A nanobody against a DUF2508 family protein from Evtepia

The surface the nanobody covered was made of two helices and the short loop joining them, on a DUF2508 family protein from Evtepia. All structures and binding outcomes described here were computed, not measured.

Target sequence: MAKSSPPTQAQSLRRHLEETSRDLAAAQAGFDQTADRDLLEYYLYEISALRAKHTYLLRQMKSLETEATS

Starting nanobody: QVQLQESGGGLVQPGGSLRLSCAASGSISGYNLLGWYRQAPGKQREQVATIGSYGGTVYADSVKGRFTISRDNAKNTVYLQMNSLKPEDTAVYYCNAFLLTRGGEVYDSWGQGTQVTVSS

The predicted pose of the binder on its target:
Amino acid sequence: MAKSSPPTQAQSLRRHLEETSRDLAAAQAGFDQTADRDLLEYYLYEISALRAKHTYLLRQMKSLETEATS
Amino acid sequence: QVQLQESGGGLVQPGGSLRLSCAASGSISGYNLLGWYRQAPGKQREQVATIGSYGGTVYADSVKGRFTISRDNAKNTVYLQMNSLKPEDTAVYYCNAFLLTRGGEVYDSWGQGTQVTVSS
Repeated sequence: MAKSSPPTQAQSLRRHLEETSRDLAAAQAGFDQTADRDLLEYYLYEISALRAKHTYLLRQMKSLETEATS
Repeated sequence: QVQLQESGGGLVQPGGSLRLSCAASGSISGYNLLGWYRQAPGKQREQVATIGSYGGTVYADSVKGRFTISRDNAKNTVYLQMNSLKPEDTAVYYCNAFLLTRGGEVYDSWGQGTQVTVSS
């Protein structure tokens, strides 16, 4: 059954973390499979951006956990 | 990160062959891209041949069918077999090794280059 209410901020952050992790795995696979230097550098930028996004989302989740325990 | 040393360059007549070697100071088996680049006087450095971690290769159109890149992970060495050499292949040839670590660090290592001169 679908939920009857919108996702919480924590549920939304968890979903974004999962999506980011999948995107990172796909970018890593592309990076590993290319032998074209220009395409490899493109994947490097994409991986770097996704790693930064993942770090940001983890920090946001930690902030919610701290607020929930206060 | 590895240190790279090229060898095998020299003077050769048109139609001749050379085999370039690139010795690495450590393991190359984990590196994401290994390759050969060249720079002729007054020109930009260009990609000649690369080999990825999965084994795929890319060659410049000007060298396809004449040059072959290979790697020997046990010897930590990358090779470029150059056949049917032409005067336009004259350049300094550089070895490159590229690694993105799991920690997000990038190592882009270059050798000092070896001269290849194709002239009668």

Residues are numbered sequentially along each chain, not by an antibody scheme. At the start, the binder's CDR2 lay against target residues Gln33 to Asp36, while CDR1 and CDR3 reached Phe31, Arg37 and Leu40. Each design was made from the best one so far, called the reference, and compared with it.

The binder was first changed by four replacements: valine 58 to leucine, asparagine 96 to arginine, phenylalanine 98 to methionine and arginine 102 to glutamate. What followed was a predicted loss of binding. Val58 had rested on target Ala35 and Asp36, Asn96 had hydrogen-bonded to target Arg37, and Phe98 had covered target Phe31, Arg37 and Leu40. The variant could not be placed reliably. An arginine facing Arg37 may have been repelled, but no replacement was tested alone.

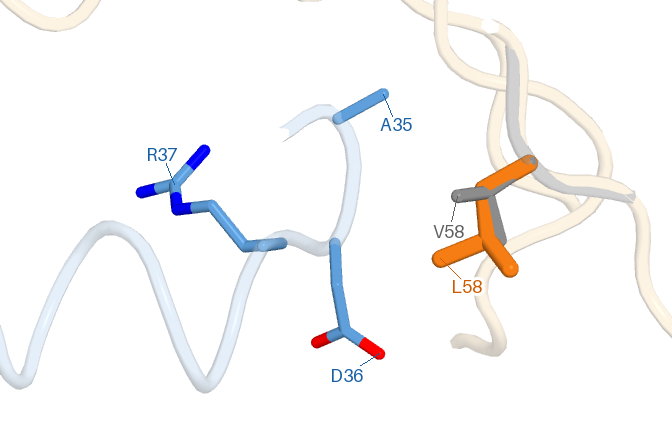
Valine 58 to leucine, laid onto the earlier pose near target Ala35, Asp36 and Arg37, with the old side chain gray, the new one orange and target residues blue. Each close-up shows one of several predicted models, with close polar atoms joined by dashes; only those that persist from model to model count as bonds in the text.

With threonine 101 to glutamine in CDR3, predicted binding diminished. Thr101 had only grazed target Arg51, and the variant had no dependable pose, so the contacts did not explain the loss.

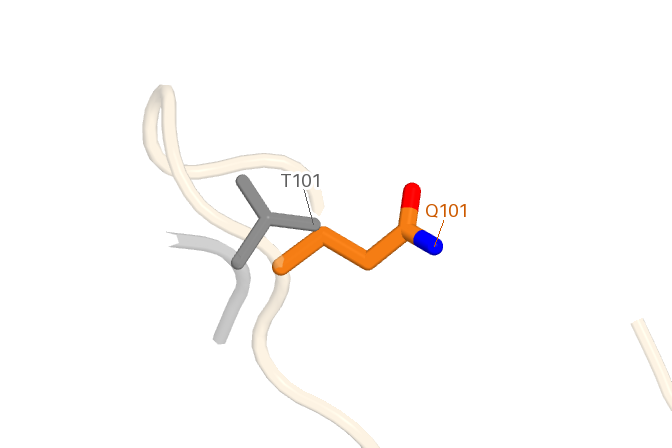
Threonine 101 to glutamine, with no target residue close enough to be drawn.

The tyrosine 54 to arginine variant probably stayed level with the reference in predicted affinity. Tyr54, in CDR2, had leaned on target Gln33, and the arginine's position was uncertain. The ring seemed to contribute little, and the starting design remained the reference.

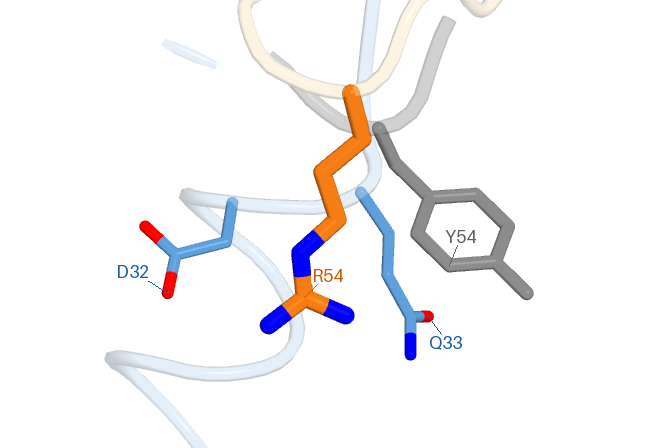
Tyrosine 54 to arginine, beside target Asp32 and Gln33.

As for glycine 52 to phenylalanine, threonine 57 to phenylalanine, valine 58 to leucine and leucine 100 to tyrosine, the binder ended up with worse predicted binding. Gly52 and Thr57 had skimmed the target loop near Ala35, and Leu100 had lain against target Phe31, Leu44 and Ile47. No trustworthy pose emerged. Three new rings may have crowded the interface.

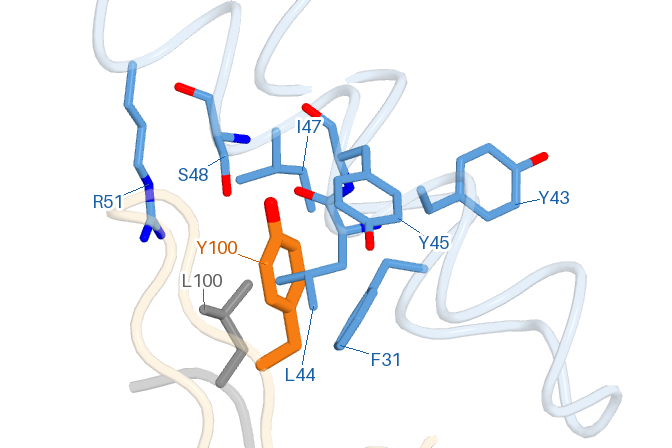
Leucine 100 to tyrosine, laid onto the earlier pose among target residues including Phe31, Leu44 and Ile47.

Asparagine 32 to arginine, glycine 56 to arginine, valine 58 to phenylalanine and arginine 102 to tyrosine together sent predicted binding up, and this design became the reference. In CDR1, Arg32 reached target Leu40 as well as Phe31, which the asparagine had already touched. Arg56 lay along target Gln33 and hydrogen-bonded to its backbone, and Phe58 took over the packing on target Ala35 and Asp36. Tyr102 had no consistent partner.

The binder's framework also joined in, Tyr37 bonding to target Arg37 and Gln47 to target Asp36, while binder Phe98 left target Phe31 and Leu100 left target Ile47. Longer side chains plausibly gripped the target loop better, though the gain belonged to the group.

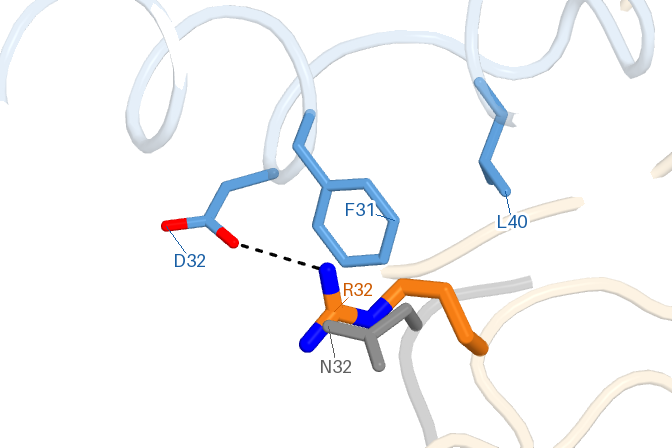
Asparagine 32 to arginine, with target Phe31, Asp32 and Leu40.

Adding phenylalanine 98 to leucine and aspartate 108 to tyrosine was expected to make binding no different. Leu98 only brushed target Leu40, where the ring had covered both it and Arg37. Asp108's salt bridge to target Arg37 gave way to a hydrogen bond from Tyr108 to target Glu41, and binder Asn96 lost its bond to Arg37. The new bond may have offset these losses. Neither replacement was kept.

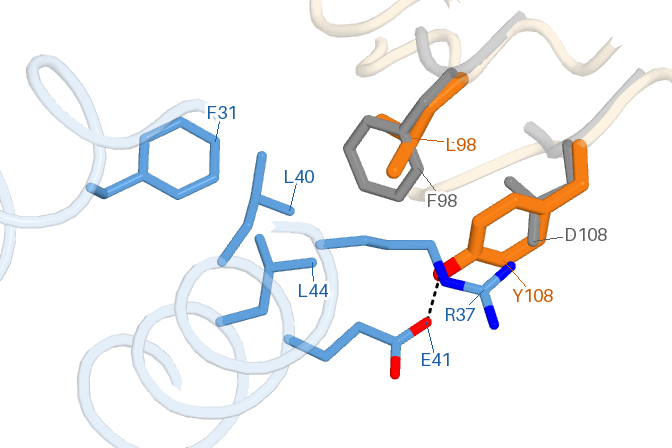
Phenylalanine 98 to leucine and aspartate 108 to tyrosine, near target Arg37, Leu40 and Glu41.

The binder was next changed by arginine 32 to asparagine alone, and a large predicted impairment followed. Arg32 had spanned target Phe31 and Leu40, and without it the complex was poorly defined. This reversal isolated the arginine as important, probably because its long side chain could cover both hydrophobic residues.

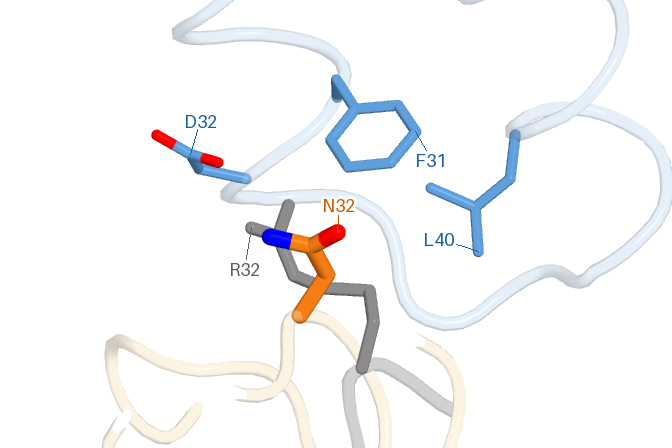
Arginine 32 to asparagine, with target Phe31, Asp32 and Leu40.

In the mutant combining arginine 32 to asparagine with phenylalanine 58 to alanine, modelled binding diminished. Asn32 kept target Leu40 but not Phe31, and Ala58 scarcely reached target Ala35. Binder Gln47 lost its hold on target Asp36 and Arg37, although Tyr54 settled against target Asp32 and Gln33. The contacts left it unclear why the pair cost less than the reversal at 32 alone.

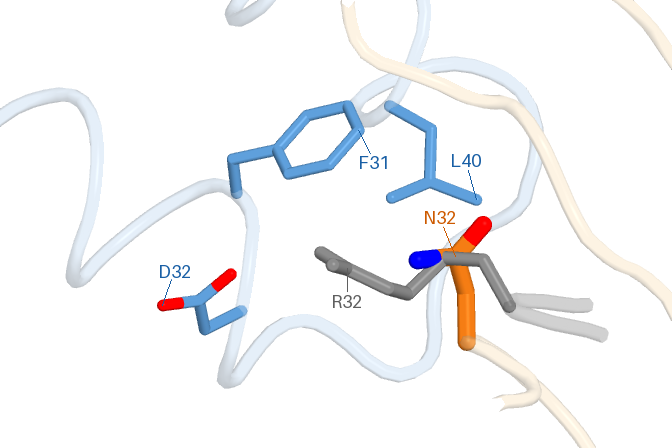
Arginine 32 to asparagine in the two-replacement design, with target Phe31, Asp32 and Leu40.

The variant with arginine 32 to asparagine, arginine 56 to lysine, phenylalanine 58 to valine and glutamate 105 to serine probably sank below the reference in predicted affinity. The first three replaced residues that had held the target from Phe31 to Asp36, whereas Glu105 had no regular partner. The pose was uncertain, and losing Arg32 could have been enough to cause the decline.

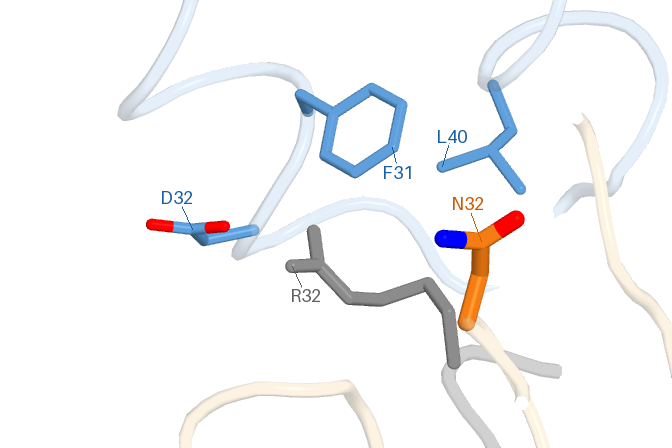
Arginine 32 to asparagine in the four-replacement design, with target Phe31, Asp32 and Leu40.

As for threonine 50 to isoleucine, arginine 56 to serine, phenylalanine 98 to serine and valine 106 to histidine, the binder was predicted to bind far worse. Thr50 and Arg56 had hydrogen-bonded to the target backbone at Ala35 and Gln33, and Phe98 had covered target Arg37 and Leu40. No reliable complex was found. Isoleucine has no hydroxyl and serine has little reach, so several supports probably went at once.

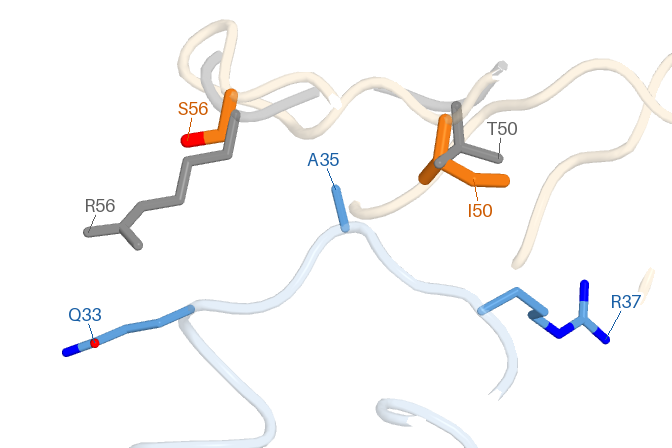
Arginine 56 to serine and threonine 50 to isoleucine, laid onto the earlier pose near target Gln33, Ala35 and Arg37.

Leucine 100 to alanine in CDR3 sent predicted binding sharply up, giving a new reference. Leu100 had been touching target Phe31, and the smaller alanine touched both Phe31 and Leu44. Binder Phe98 also reached target Leu44, Tyr102 met target Gln28, and Tyr54 met target Asp32. Removing bulk apparently let CDR3 sit closer to the helices, outweighing the loss of hydrogen bonds from binder Tyr37 and Asn96 to target Arg37.

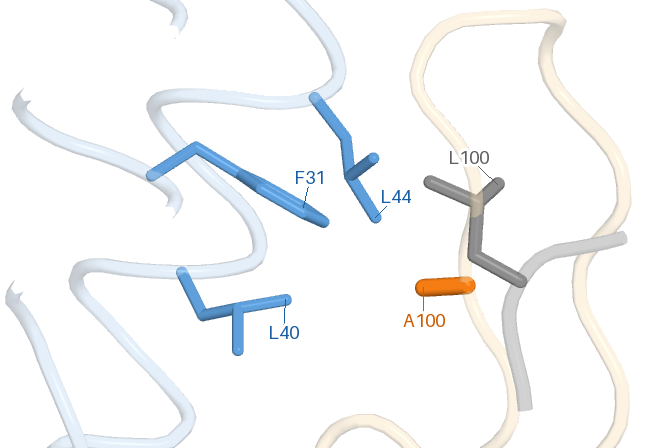
Leucine 100 to alanine, with target Phe31, Leu40 and Leu44.

Adding glycine 103 to alanine was expected to leave binding unchanged. Both residues only skirted target Arg51, so the methyl group seemed to have little to gain or disturb. The glycine stayed.

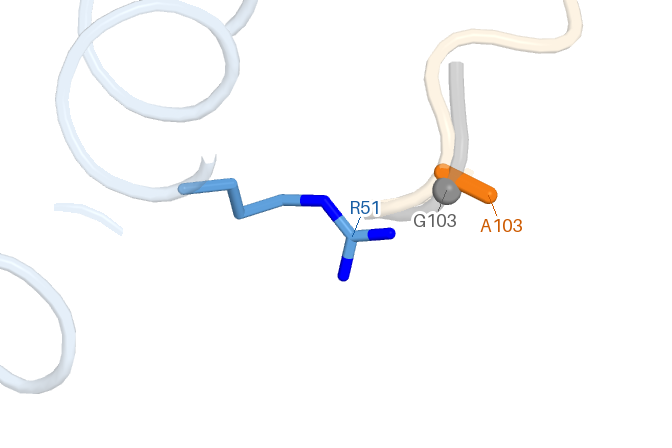
Glycine 103 to alanine, near target Arg51.

The binder was then changed by leucine 33 to tryptophan and threonine 50 to serine. A severe predicted impairment followed. Binder Leu33 had nestled among target Ala35, Arg37 and Leu40, and Thr50 had bonded to the backbone of Ala35. The variant could not be positioned with confidence. Tryptophan was plausibly too large for that space, though it was not tested separately.

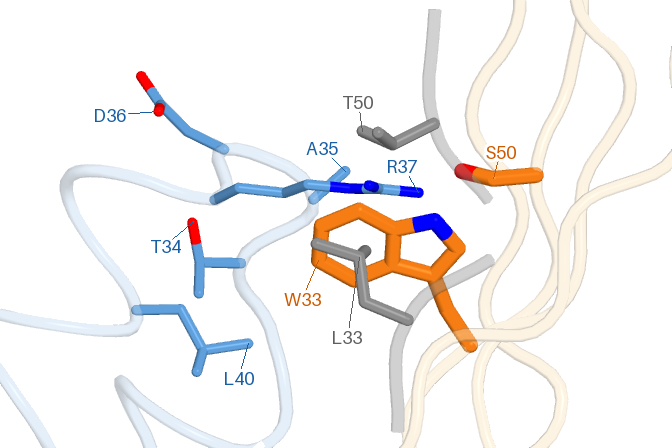
Leucine 33 to tryptophan and threonine 50 to serine, with target Thr34 to Arg37 and Leu40.

With phenylalanine 98 to proline and tyrosine 102 to isoleucine, predicted binding was greatly diminished. Phe98 had covered target Arg37, Leu40 and Leu44. In this reference, Tyr102 lay across target Gln28, Phe31 and Asp32 and hydrogen-bonded to Asp32. No dependable pose remained. Both rings were gone, and proline may also have distorted the CDR3 backbone.

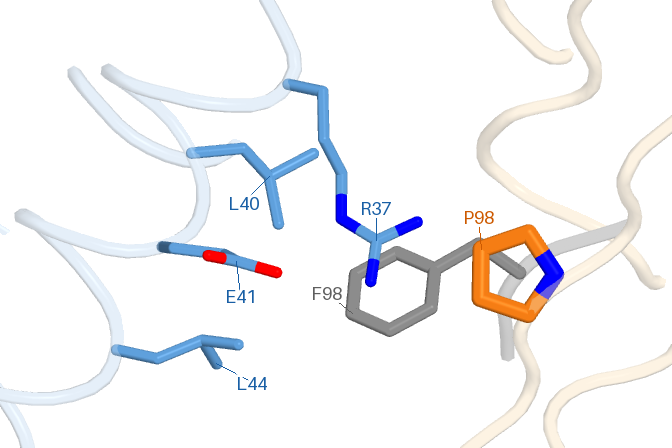
Phenylalanine 98 to proline, laid onto the earlier pose near target Arg37, Leu40, Glu41 and Leu44.

The phenylalanine 98 to isoleucine variant probably fell below the reference in computed affinity. Ile98 kept target Arg37 but missed Leu40 and Leu44, and binder Ala100 also lost Leu44. New contacts from binder Tyr102 to target Ile47 and Arg51, and from binder Tyr37 to target Arg37, did not compensate. The ring seemed to span this patch better, although leucine had been tolerated earlier alongside Tyr108.

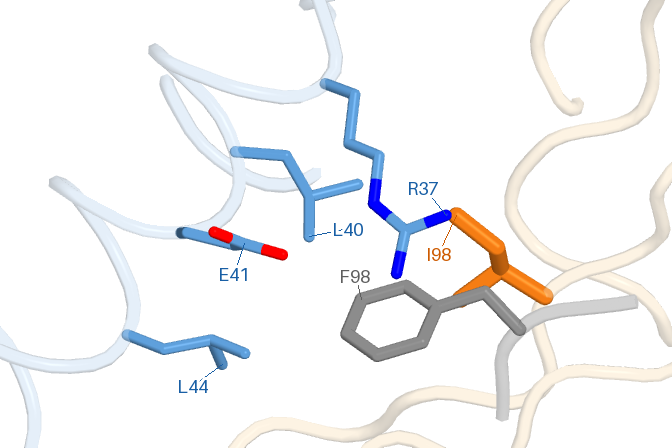
Phenylalanine 98 to isoleucine, with target Arg37, Leu40, Glu41 and Leu44.

As for tyrosine 102 to asparagine, the binder ended up binding worse in the prediction. Asn102 gave up the tyrosine's contacts with target Gln28, Phe31 and Asp32 and only grazed Arg51. Binder Ala100 also slipped off target Phe31, and Tyr54 off target Asp32. A short polar side chain apparently could not replace a ring that both packed and hydrogen-bonded.

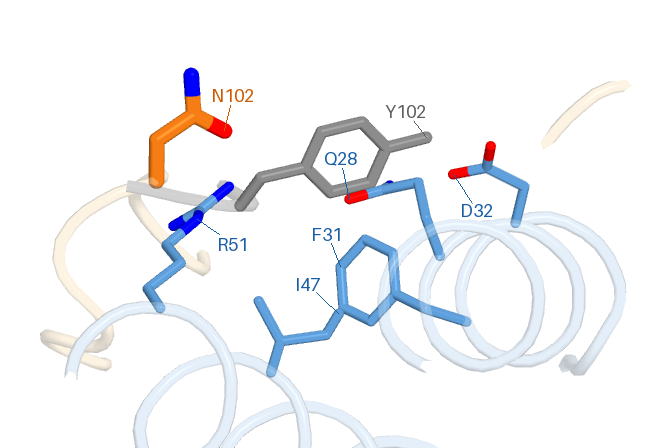
Tyrosine 102 to asparagine, with target Gln28, Phe31, Asp32, Ile47 and Arg51.

Tyrosine 54 to glycine, phenylalanine 58 to valine, alanine 100 to leucine and tyrosine 102 to arginine together brought predicted binding far down. The replaced residues had covered the target from Gln28 to Asp36, as well as Leu44, and the variant's pose was unreliable. The result fitted the separate evidence for Ala100 and Tyr102 but said little about positions 54 and 58.

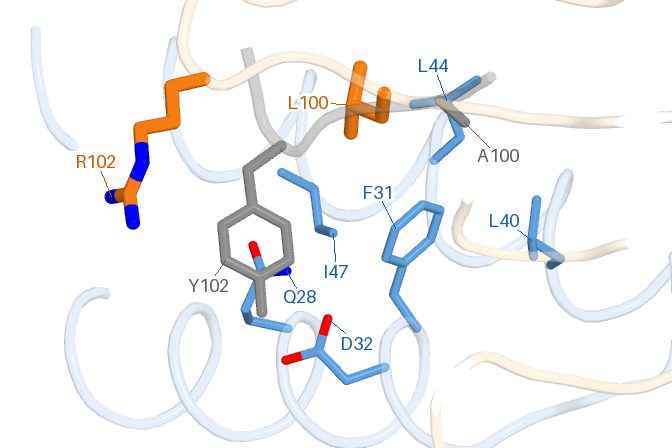
Alanine 100 to leucine and tyrosine 102 to arginine, among target residues including Gln28, Phe31, Asp32 and Leu44.

Adding threonine 50 to serine and tyrosine 102 to valine was expected to make binding weaker. Ser50 lost the hydrogen bond to the backbone of target Ala35 despite keeping a hydroxyl, so threonine's methyl group may have helped orient it. Val102 touched target Phe31, Ile47 and Arg51 but gave up Gln28 and the bond to Asp32. Either replacement could have contributed.

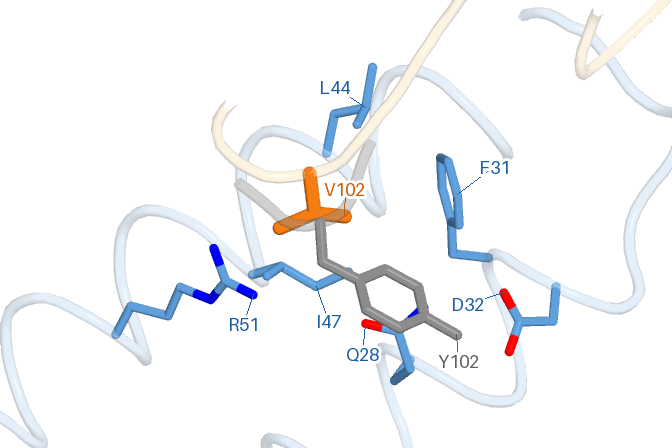
Tyrosine 102 to valine, among target residues including Gln28, Phe31, Asp32, Ile47 and Arg51.

The binder was changed by serine 29 to isoleucine and glutamate 105 to isoleucine. What followed was a predicted enhancement, and both were kept. Position 29 had no lasting target contact either way, while Ile105 came lightly against target Glu41 and Leu44. Binder Asn96 regained its bond to target Arg37, and Tyr102 added packing on target Ile47 and a backbone hydrogen bond to Arg51. Binder Phe98 and Ala100 lost target Leu44, and Tyr54 lost target Asp32. Removing a negative charge near Glu41 may have helped, but the replaced residues' own contacts explained little.

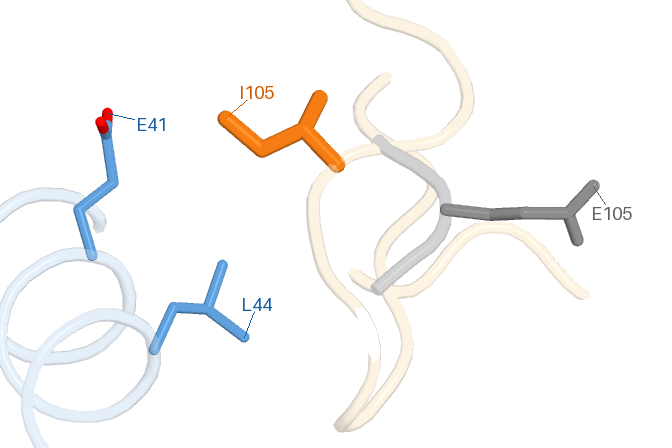
Glutamate 105 to isoleucine near target Glu41 and Leu44, with the old binder laid onto the new pose.

That design was the best overall, with predicted binding far better than the start and a moderately confident interface. It carried Ile29, Arg32, Arg56, Phe58, Ala100, Tyr102 and Ile105.

Final nanobody: QVQLQESGGGLVQPGGSLRLSCAASGSIIGYRLLGWYRQAPGKQREQVATIGSYGRTFYADSVKGRFTISRDNAKNTVYLQMNSLKPEDTAVYYCNAFLATYGGIVYDSWGQGTQVTVSS

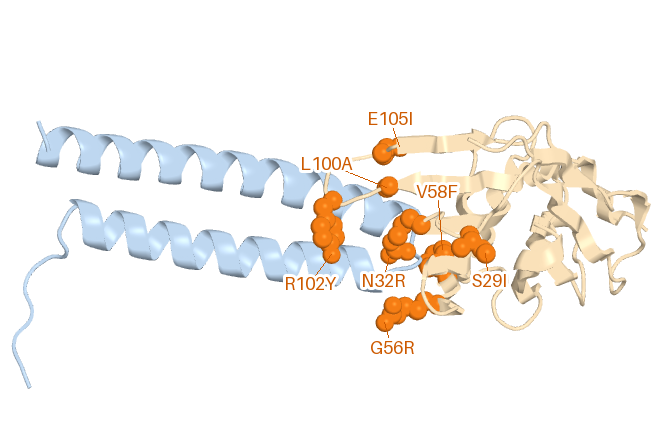
The whole final complex, with the target pale blue, the binder pale orange and the side chains that differ from the start as orange spheres.

The predictions favored a binder that held the target loop while covering the hydrophobic residues beside it. The clearest preferences were a long arginine at 32, which packed on target Phe31 and Leu40 and bonded to the backbone of Phe31, Asp32 and Thr34; a small alanine at 100 against target Phe31; and a tyrosine at 102 that lay on the helices and bonded to target Asp32. Phenylalanine at 98 suited target Arg37 and Leu40.

Binder Leu33, Thr50, Arg56 and Phe58 held the target loop and its flanks, with framework Gln47 bonding to target Asp36, though their individual worth was not isolated. Target Arg37 was met by binder Tyr37, Asn96 and the acidic Asp108, but the last two contacts could be traded away. The predictions argued against leucine at 100, asparagine at 32 or 102, isoleucine at 98 and glutamine at 101, and, less directly, against bulky rings at 33, 52 and 57 or a positive charge at 96.